Side-chain edits in an antibody Fv modelled against a colicin D immunity domain protein

The target is a protein from Komagataeibacter xylinus that contains a colicin D immunity protein domain, and the binder is an antibody Fv. Every structure and outcome described here is a computational prediction, not a measurement.

Target sequence: MTDFPRGRNIPKQMIALCHDRLNAKVSPGTFADHYISLWKSARDNGDFSLNHQDRTILRAFDEIFTASDSYEPIKKDRDEYTIGETELDAVINRALTVIKKSGSGWQ

Starting heavy and light chains: VH: EVQLEQSGAELMKPGASVKISCKATGYTITDFTIEWIKQRPGHSLEWIGEIYGESGKAYYNEKVKGKVTFTADASSNTAYMQLSSLTSEDSAVYYCARSSKKDKYWGQGTTLTVSS VL: DIELTQSPATLSVTPGDSVSLSCRASQSVFDVLHWYQQKSHESPRLLIKYANELISGIPSRFSGSGSGTDFTLSINSVETEDFGVYFCQQTFLEPRTFGGGTKLDIK

This is the structural model for those sequences.
Amino acid sequence: MTDFPRGRNIPKQMIALCHDRLNAKVSPGTFADHYISLWKSARDNGDFSLNHQDRTILRAFDEIFTASDSYEPIKKDRDEYTIGETELDAVINRALTVIKKSGSGWQ
Amino acid sequence: EVQLEQSGAELMKPGASVKISCKATGYTITDFTIEWIKQRPGHSLEWIGEIYGESGKAYYNEKVKGKVTFTADASSNTAYMQLSSLTSEDSAVYYCARSSKKDKYWGQGTTLTVSS
Amino acid sequence: DIELTQSPATLSVTPGDSVSLSCRASQSVFDVLHWYQQKSHESPRLLIKYANELISGIPSRFSGSGSGTDFTLSINSVETEDFGVYFCQQTFLEPRTFGGGTKLDIK
């Protein structure tokens, strides 16, 4: 059994979207909007109902959500609670590395 | 107070190129994202794409691939959209807009007319 | 591309009437749907972001609802300054797309 419900693979869509962002196939702003929406859907549908060995994977998805939610495209408008494109991409890359190491088939 | 002031109306012949400017005041143009939107008479708004001033990266609607180029010039505090190989389909009002999480601010628009 | 279908194309009302404008997406955009007003010879103005978040400075008679594929902009007690064209926009996927607009006319 995979870590997620069959037929509703929102977490795989989230990972694919992350790869698209890192390959510059989607803009940071569109990525943030899309990822936040997928994350909320996965939470609301129970798609993150994982056993304890998947907590590291769940935390990695949460970190990307937090970064996406904190992303502010206008540099002058950033404060101590917001981030730019460079930090967003760094979080995404770090989280994908964790997911790859911890969950087979989630590349 | 931030304002986006666009260049004036353009009358162009088919096959030419045009560069529409969008000058910012109140913010450094390279510190924010500029979107470009097209509106033909009798048609809806069309997203052309955007340039991220901080990274210099631009993202385009696939429909405009090879037609449009975005640039931003810090010394003049101005973003530019260049359209090449103009046709009558390019006749429209073109807007630049500043995107943020909080709000969206638009330039006044630049009317481009392409006629033979 | 995600197609947004707005209806009706034109809505004729008397000041004081309450109205609802519809926007339907060809696939789910979750809540990543925004509403704009454009008056004759003016630039568009953002009214509502993320389906239901009213932009600062927009009158409270404007409200938004919906998620997924079906969205509604409501105006309670239309005022004369409200006449113009209303567009919905999704920023969930690139290319970002707009609906065809609903013209709000005086009866």

The site on the target comprises a stretch from R21 to S41, where the A24–S27 loop runs between helices, and a second from D69 to R78, together with E85. Residues are numbered sequentially along each chain, not by an antibody scheme. Each mutant is made from, and compared with, the best design so far, called the parent.

The first edit, light-chain F92W, enlarges a CDR-L3 ring that packs against the target's H34 and S37 while its backbone hydrogen-bonds to H34. The mutant is probably a worse binder. It cannot be placed reliably on the target, so crowding by the indole is only a guess.

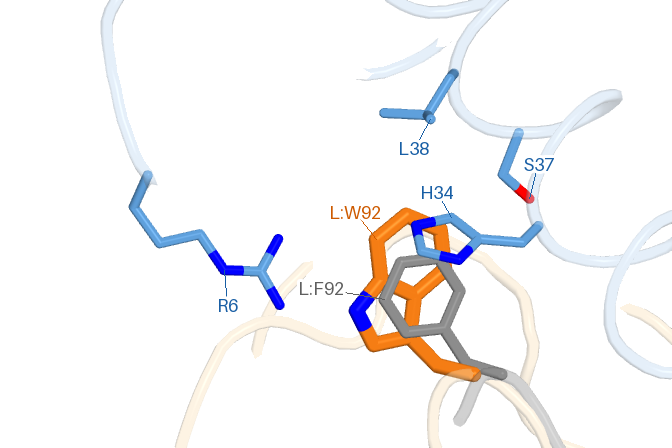
Light-chain F92W beside target R6, H34, S37 and L38, with the old side chain gray, the new one orange and target residues blue. Here and below, any dashes link polar atoms that lie close in one sampled model; the discussion ignores those that don't recur across predictions.

Heavy-chain S99L replaces a CDR-H3 serine that only grazes the target's P73 and I74. The edit probably impairs binding. Leucine comes no closer, and light-chain F30 loses contact with target L38, suggesting that the bulk shifts the Fv without adding useful packing.

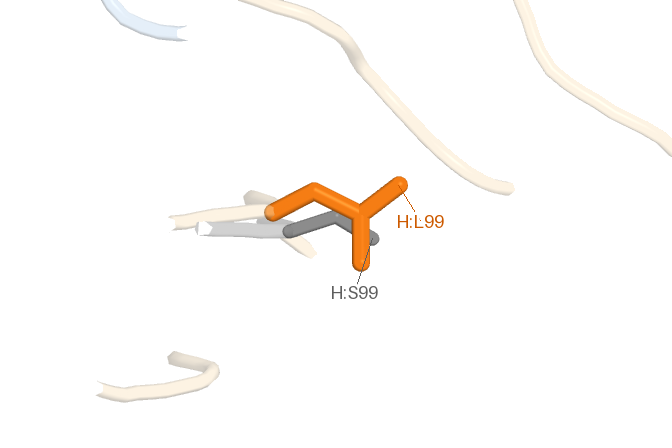
Heavy-chain S99L, with no target residue near enough to draw.

Light-chain R96E reverses the charge of a CDR-L3 residue hydrogen-bonded to the target's T30. The variant looks like a worse binder than the parent. No dependable complex emerges; glutamate cannot donate a hydrogen bond as arginine does, which may be the difficulty.

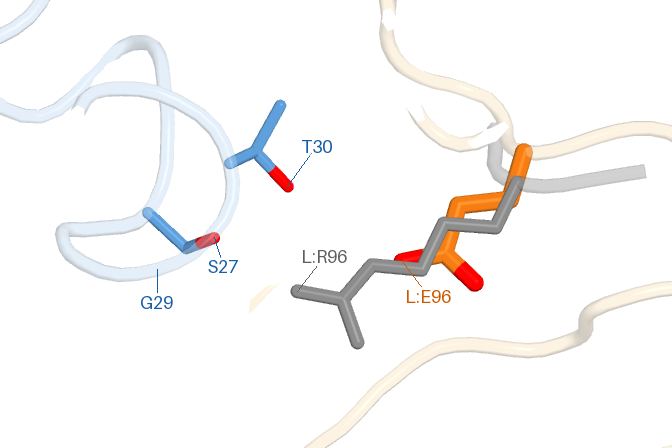
Light-chain R96E beside target S27, G29 and T30.

Heavy-chain E54D shortens the CDR-H2 acid that forms a salt bridge with the target's R78. The modelled complex appears less stable than the parent's. The bridge is gone and the aspartate lies near target E85, so the shorter reach seems to exchange attraction for repulsion.

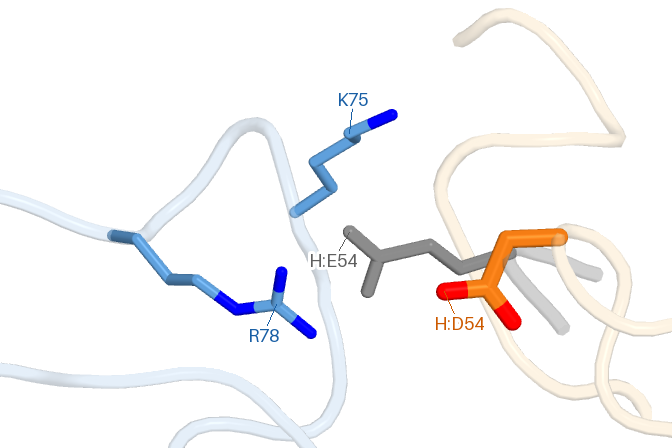
Heavy-chain E54D beside target K75 and R78.

Heavy-chain G26Y adds a ring to a CDR-H1 glycine whose backbone hydrogen-bonds to the target's K76. The mutant likely ranks alongside the parent as a binder, and the edit is not kept. The backbone bond survives and the ring finds no partner, while light-chain F92 loses its packing on target S37.

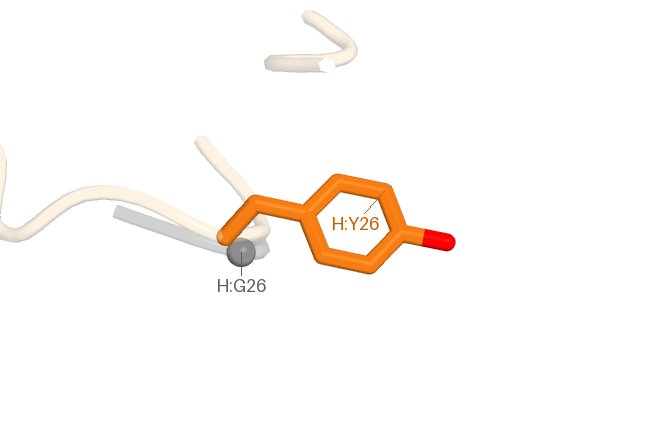
Heavy-chain G26Y, with no target residue within drawing range.

Heavy-chain Y52D and S99G are made together. Y52, in CDR-H2, packs on the target's S27 and P28 and hydrogen-bonds to the G29 backbone, whereas S99 is marginal. This variant is predicted to bind less well than the parent. Aspartate forfeits the ring's contacts and sits near target E85, glycine remains marginal, and heavy-chain Y59 gains packing on target A24. Losing the tyrosine is the likelier cause, though the edits are not separated.

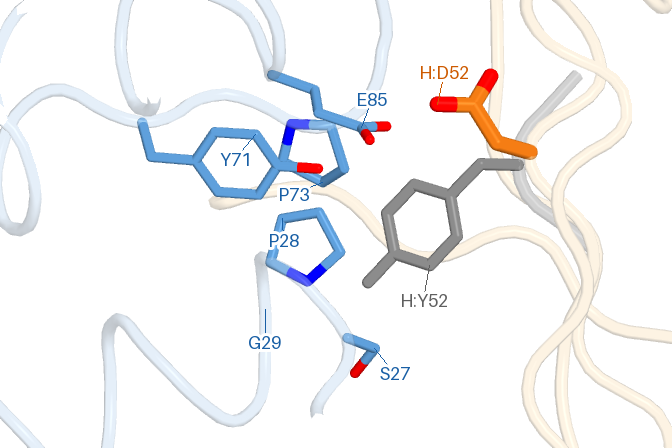
Heavy-chain Y52D beside target S27, P28, G29, Y71, P73 and E85.

Light-chain Y50N and L93R alter a CDR-L2 tyrosine that packs on and hydrogen-bonds to the target's D33, and a CDR-L3 leucine resting on its H34. The result is probably a weaker binder. Asparagine makes no lasting contact, arginine merely brushes target T30 and H34, and light-chain F92 slips off target S37. Either edit could be responsible.

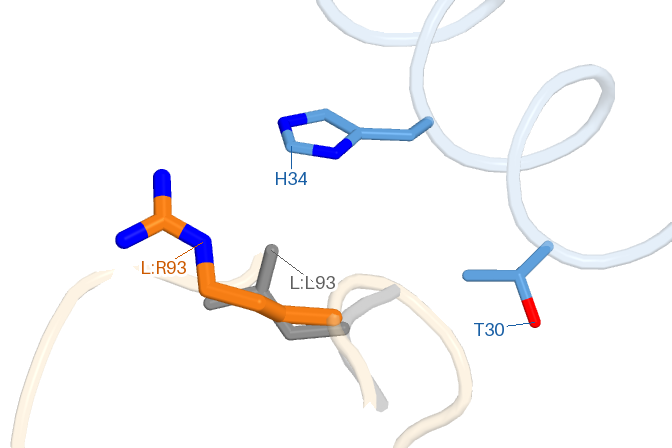
Light-chain L93R beside target T30 and H34.

Heavy-chain Y59N removes a CDR-H2 ring that lies across the target's V26, S27 and P28 and hydrogen-bonds to R21. The edit probably impairs binding severely. The Fv no longer settles into a trustworthy position, plausibly because a small amide can neither cover the loop nor reach the arginine.

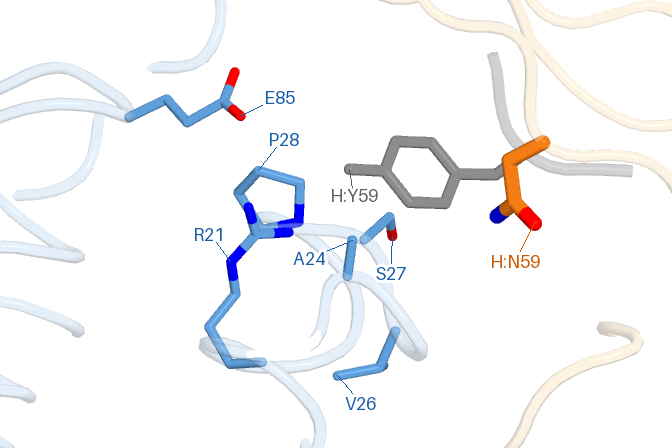
Heavy-chain Y59N beside target R21, A24, V26, S27, P28 and E85.

Heavy-chain Y59S replaces the same tyrosine, keeping a hydroxyl without the ring. The variant looks like a poorer binder than the parent. Serine holds no stable contact, and heavy-chain Y52 loses its bond to the target's G29 backbone. Both replacements suggest that this position needs the ring's surface and length.

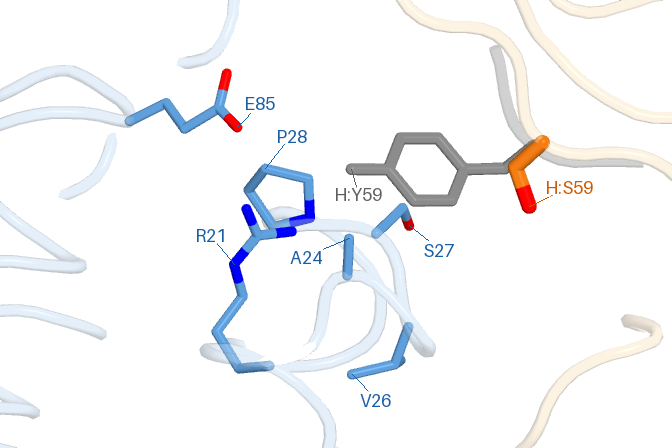
Heavy-chain Y59S beside target R21, A24, V26, S27, P28 and E85.

Heavy-chain F32L and light-chain L93V trim a CDR-H1 ring packed on the target's I74 and the leucine on its H34. The predicted complex appears more stable than the parent's, and both edits are carried forward. L32 still packs on I74, while V93 only skims target T30 and H34. Heavy-chain K101 gains packing on target Y71 and a backbone hydrogen bond to E72. Smaller side chains may let CDR-H3 seat more closely, but neither edit can be credited alone.

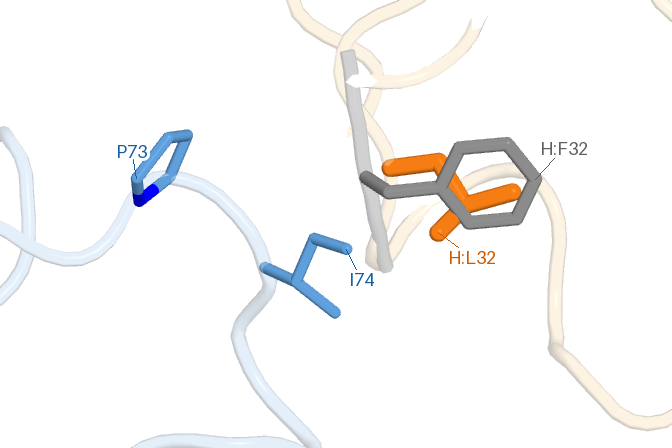
Heavy-chain F32L beside target P73 and I74.

Light-chain R96H returns to the arginine bonded to the target's T30. The mutant likely ranks above the parent as a binder and replaces it. Histidine keeps the bond, so the contacts do not explain the gain. A compact side chain that can still donate a hydrogen bond, unlike glutamate, may suit this position.

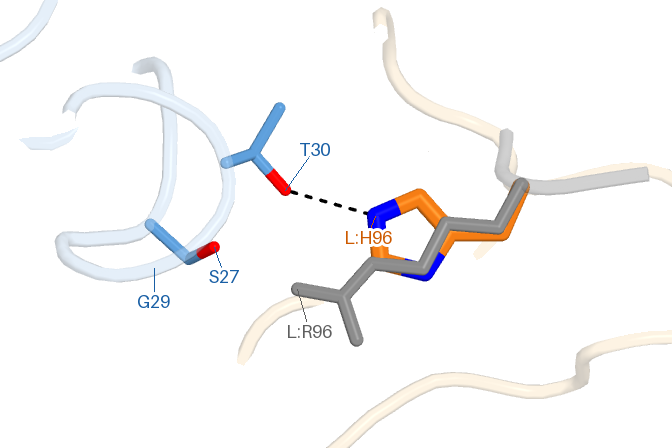
Light-chain R96H beside target S27, G29 and T30.

Heavy-chain T33V exchanges a hydroxyl for a methyl in a CDR-H1 residue at the fringe of the target's P73. This variant is predicted to bind better and becomes the parent. Valine is equally peripheral, but heavy-chain R98 gains packing on target I74 and heavy-chain K101 a hydrogen bond to the target's Y71 backbone. A nonpolar residue of unchanged size may help the neighbouring loop settle.

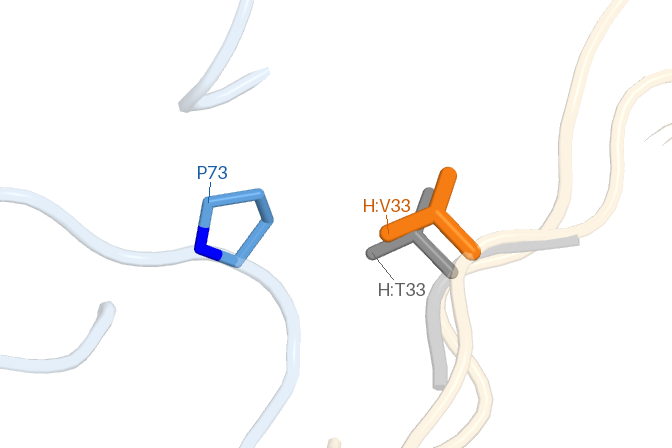
Heavy-chain T33V beside target P73.

Heavy-chain K57N and light-chain E94D shorten two charged residues. K57, in CDR-H2, forms a salt bridge with the target's E85 but lies close to the like-charged R21. E94, in CDR-L3, packs on target V26 and T30 and hydrogen-bonds to T30 and to the side chain and backbone of S27. The pair probably makes a worse binder. Asparagine hardly reaches E85, and aspartate retains only T30. Relief from R21 apparently does not repay these losses, whose separate costs are unknown.

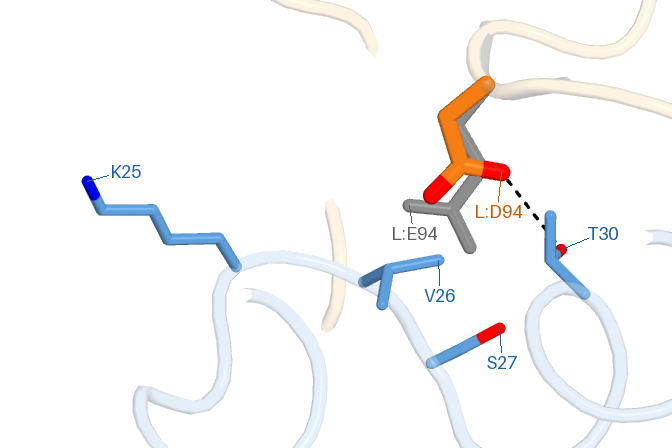
Light-chain E94D beside target K25, V26, S27 and T30.

Heavy-chain S100D and light-chain F30E put acids in place of a CDR-H3 serine packed on the target's I74 and a CDR-L1 ring covering its S37, L38 and S41. Together they probably weaken binding. E30 keeps S37, forms a salt bridge with target R8 and hydrogen-bonds to S41, and light-chain D31 and F92 gain contacts along the same helix. However, D100 and heavy-chain R98 lose their packing on I74, and heavy-chain K101 loses its bonds to the target's D69 and Y71 backbone. Disruption of CDR-H3 may outweigh the gains, although losing the ring could also contribute.

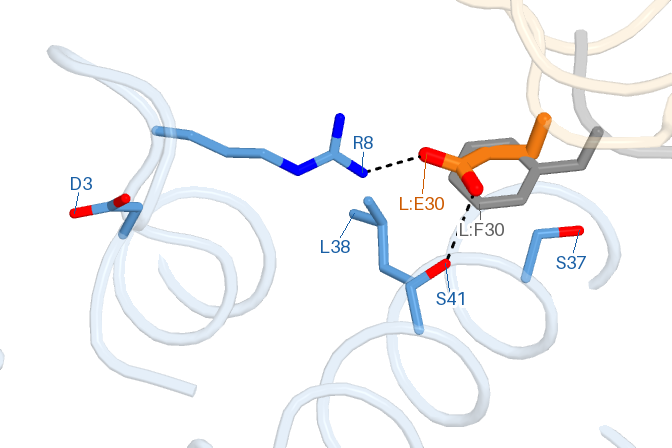
Light-chain F30E beside target D3, R8, S37, L38 and S41.

Heavy-chain V33I lengthens the valine at the edge of the target's P73. The variant looks like neither a better nor a worse binder, so valine stays. Isoleucine does pack on P73, but heavy-chain Y27 loses its bond to target D77 and heavy-chain D31 its hold on target K75, changes that seem to cancel.

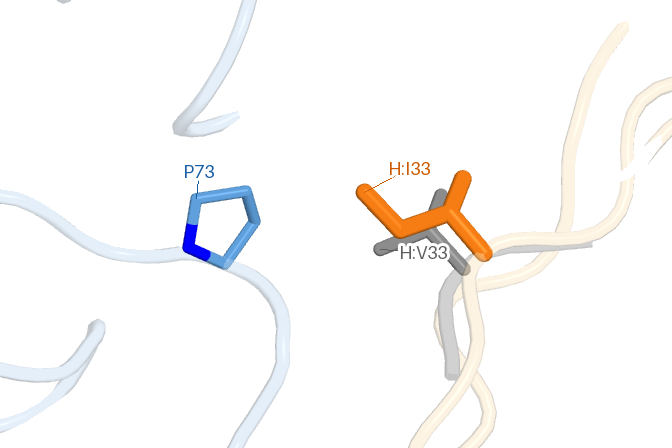
Heavy-chain V33I beside target P73.

Light-chain F30R replaces the ring on the target's S37, L38 and S41, this time alone. The computed complex appears less stable than the parent's. Arginine packs on S37 and hydrogen-bonds to S41 but, like glutamate, leaves L38, suggesting that a polar bond is a poor substitute for hydrophobic cover here.

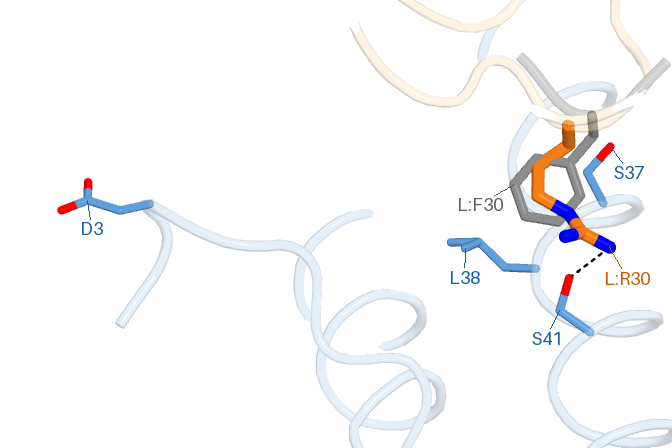
Light-chain F30R beside target D3, S37, L38 and S41.

The best design overall carries heavy-chain F32L and T33V with light-chain L93V and R96H. Its interface is modelled with confidence, and it is predicted to be a far better binder than the starting Fv.

Final heavy and light chains: VH: EVQLEQSGAELMKPGASVKISCKATGYTITDLVIEWIKQRPGHSLEWIGEIYGESGKAYYNEKVKGKVTFTADASSNTAYMQLSSLTSEDSAVYYCARSSKKDKYWGQGTTLTVSS VL: DIELTQSPATLSVTPGDSVSLSCRASQSVFDVLHWYQQKSHESPRLLIKYANELISGIPSRFSGSGSGTDFTLSINSVETEDFGVYFCQQTFVEPHTFGGGTKLDIK

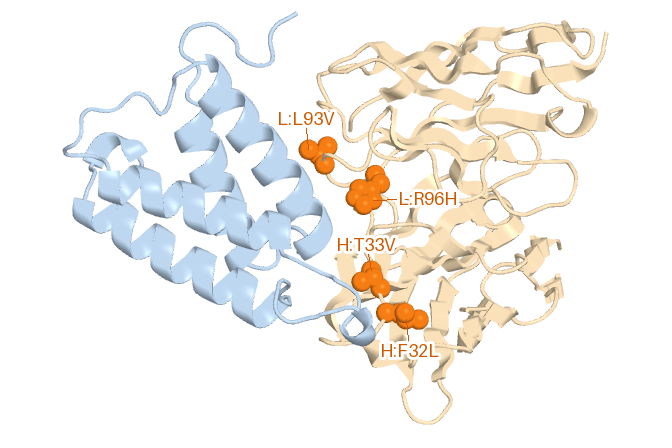
The final complex, with the target pale blue, the binder pale orange and side chains that differ from the start as orange spheres.

Against this target, the predictions favor aromatic residues at the main contacts: heavy-chain Y59 and probably Y52 over the target's V26–G29, and light-chain F30, F92 and probably Y50 along its D33–S41 helix. They favor polar side chains long enough to reach their partners, most clearly heavy-chain E54 for target R78 and, from a paired test, heavy-chain K57 for target E85 and light-chain E94 for target S27. At light-chain 96 they prefer histidine, bonded to target T30. Near the target's P73 and I74 they favor modest aliphatic residues at heavy-chain 32 and 33 and the serines at 99 and 100, with heavy-chain K101 bonded to the target backbone. They argue against replacing the principal rings with small or charged residues, enlarging light-chain 92 or heavy-chain 99, and placing acids at light-chain 96 or close to the target's E85.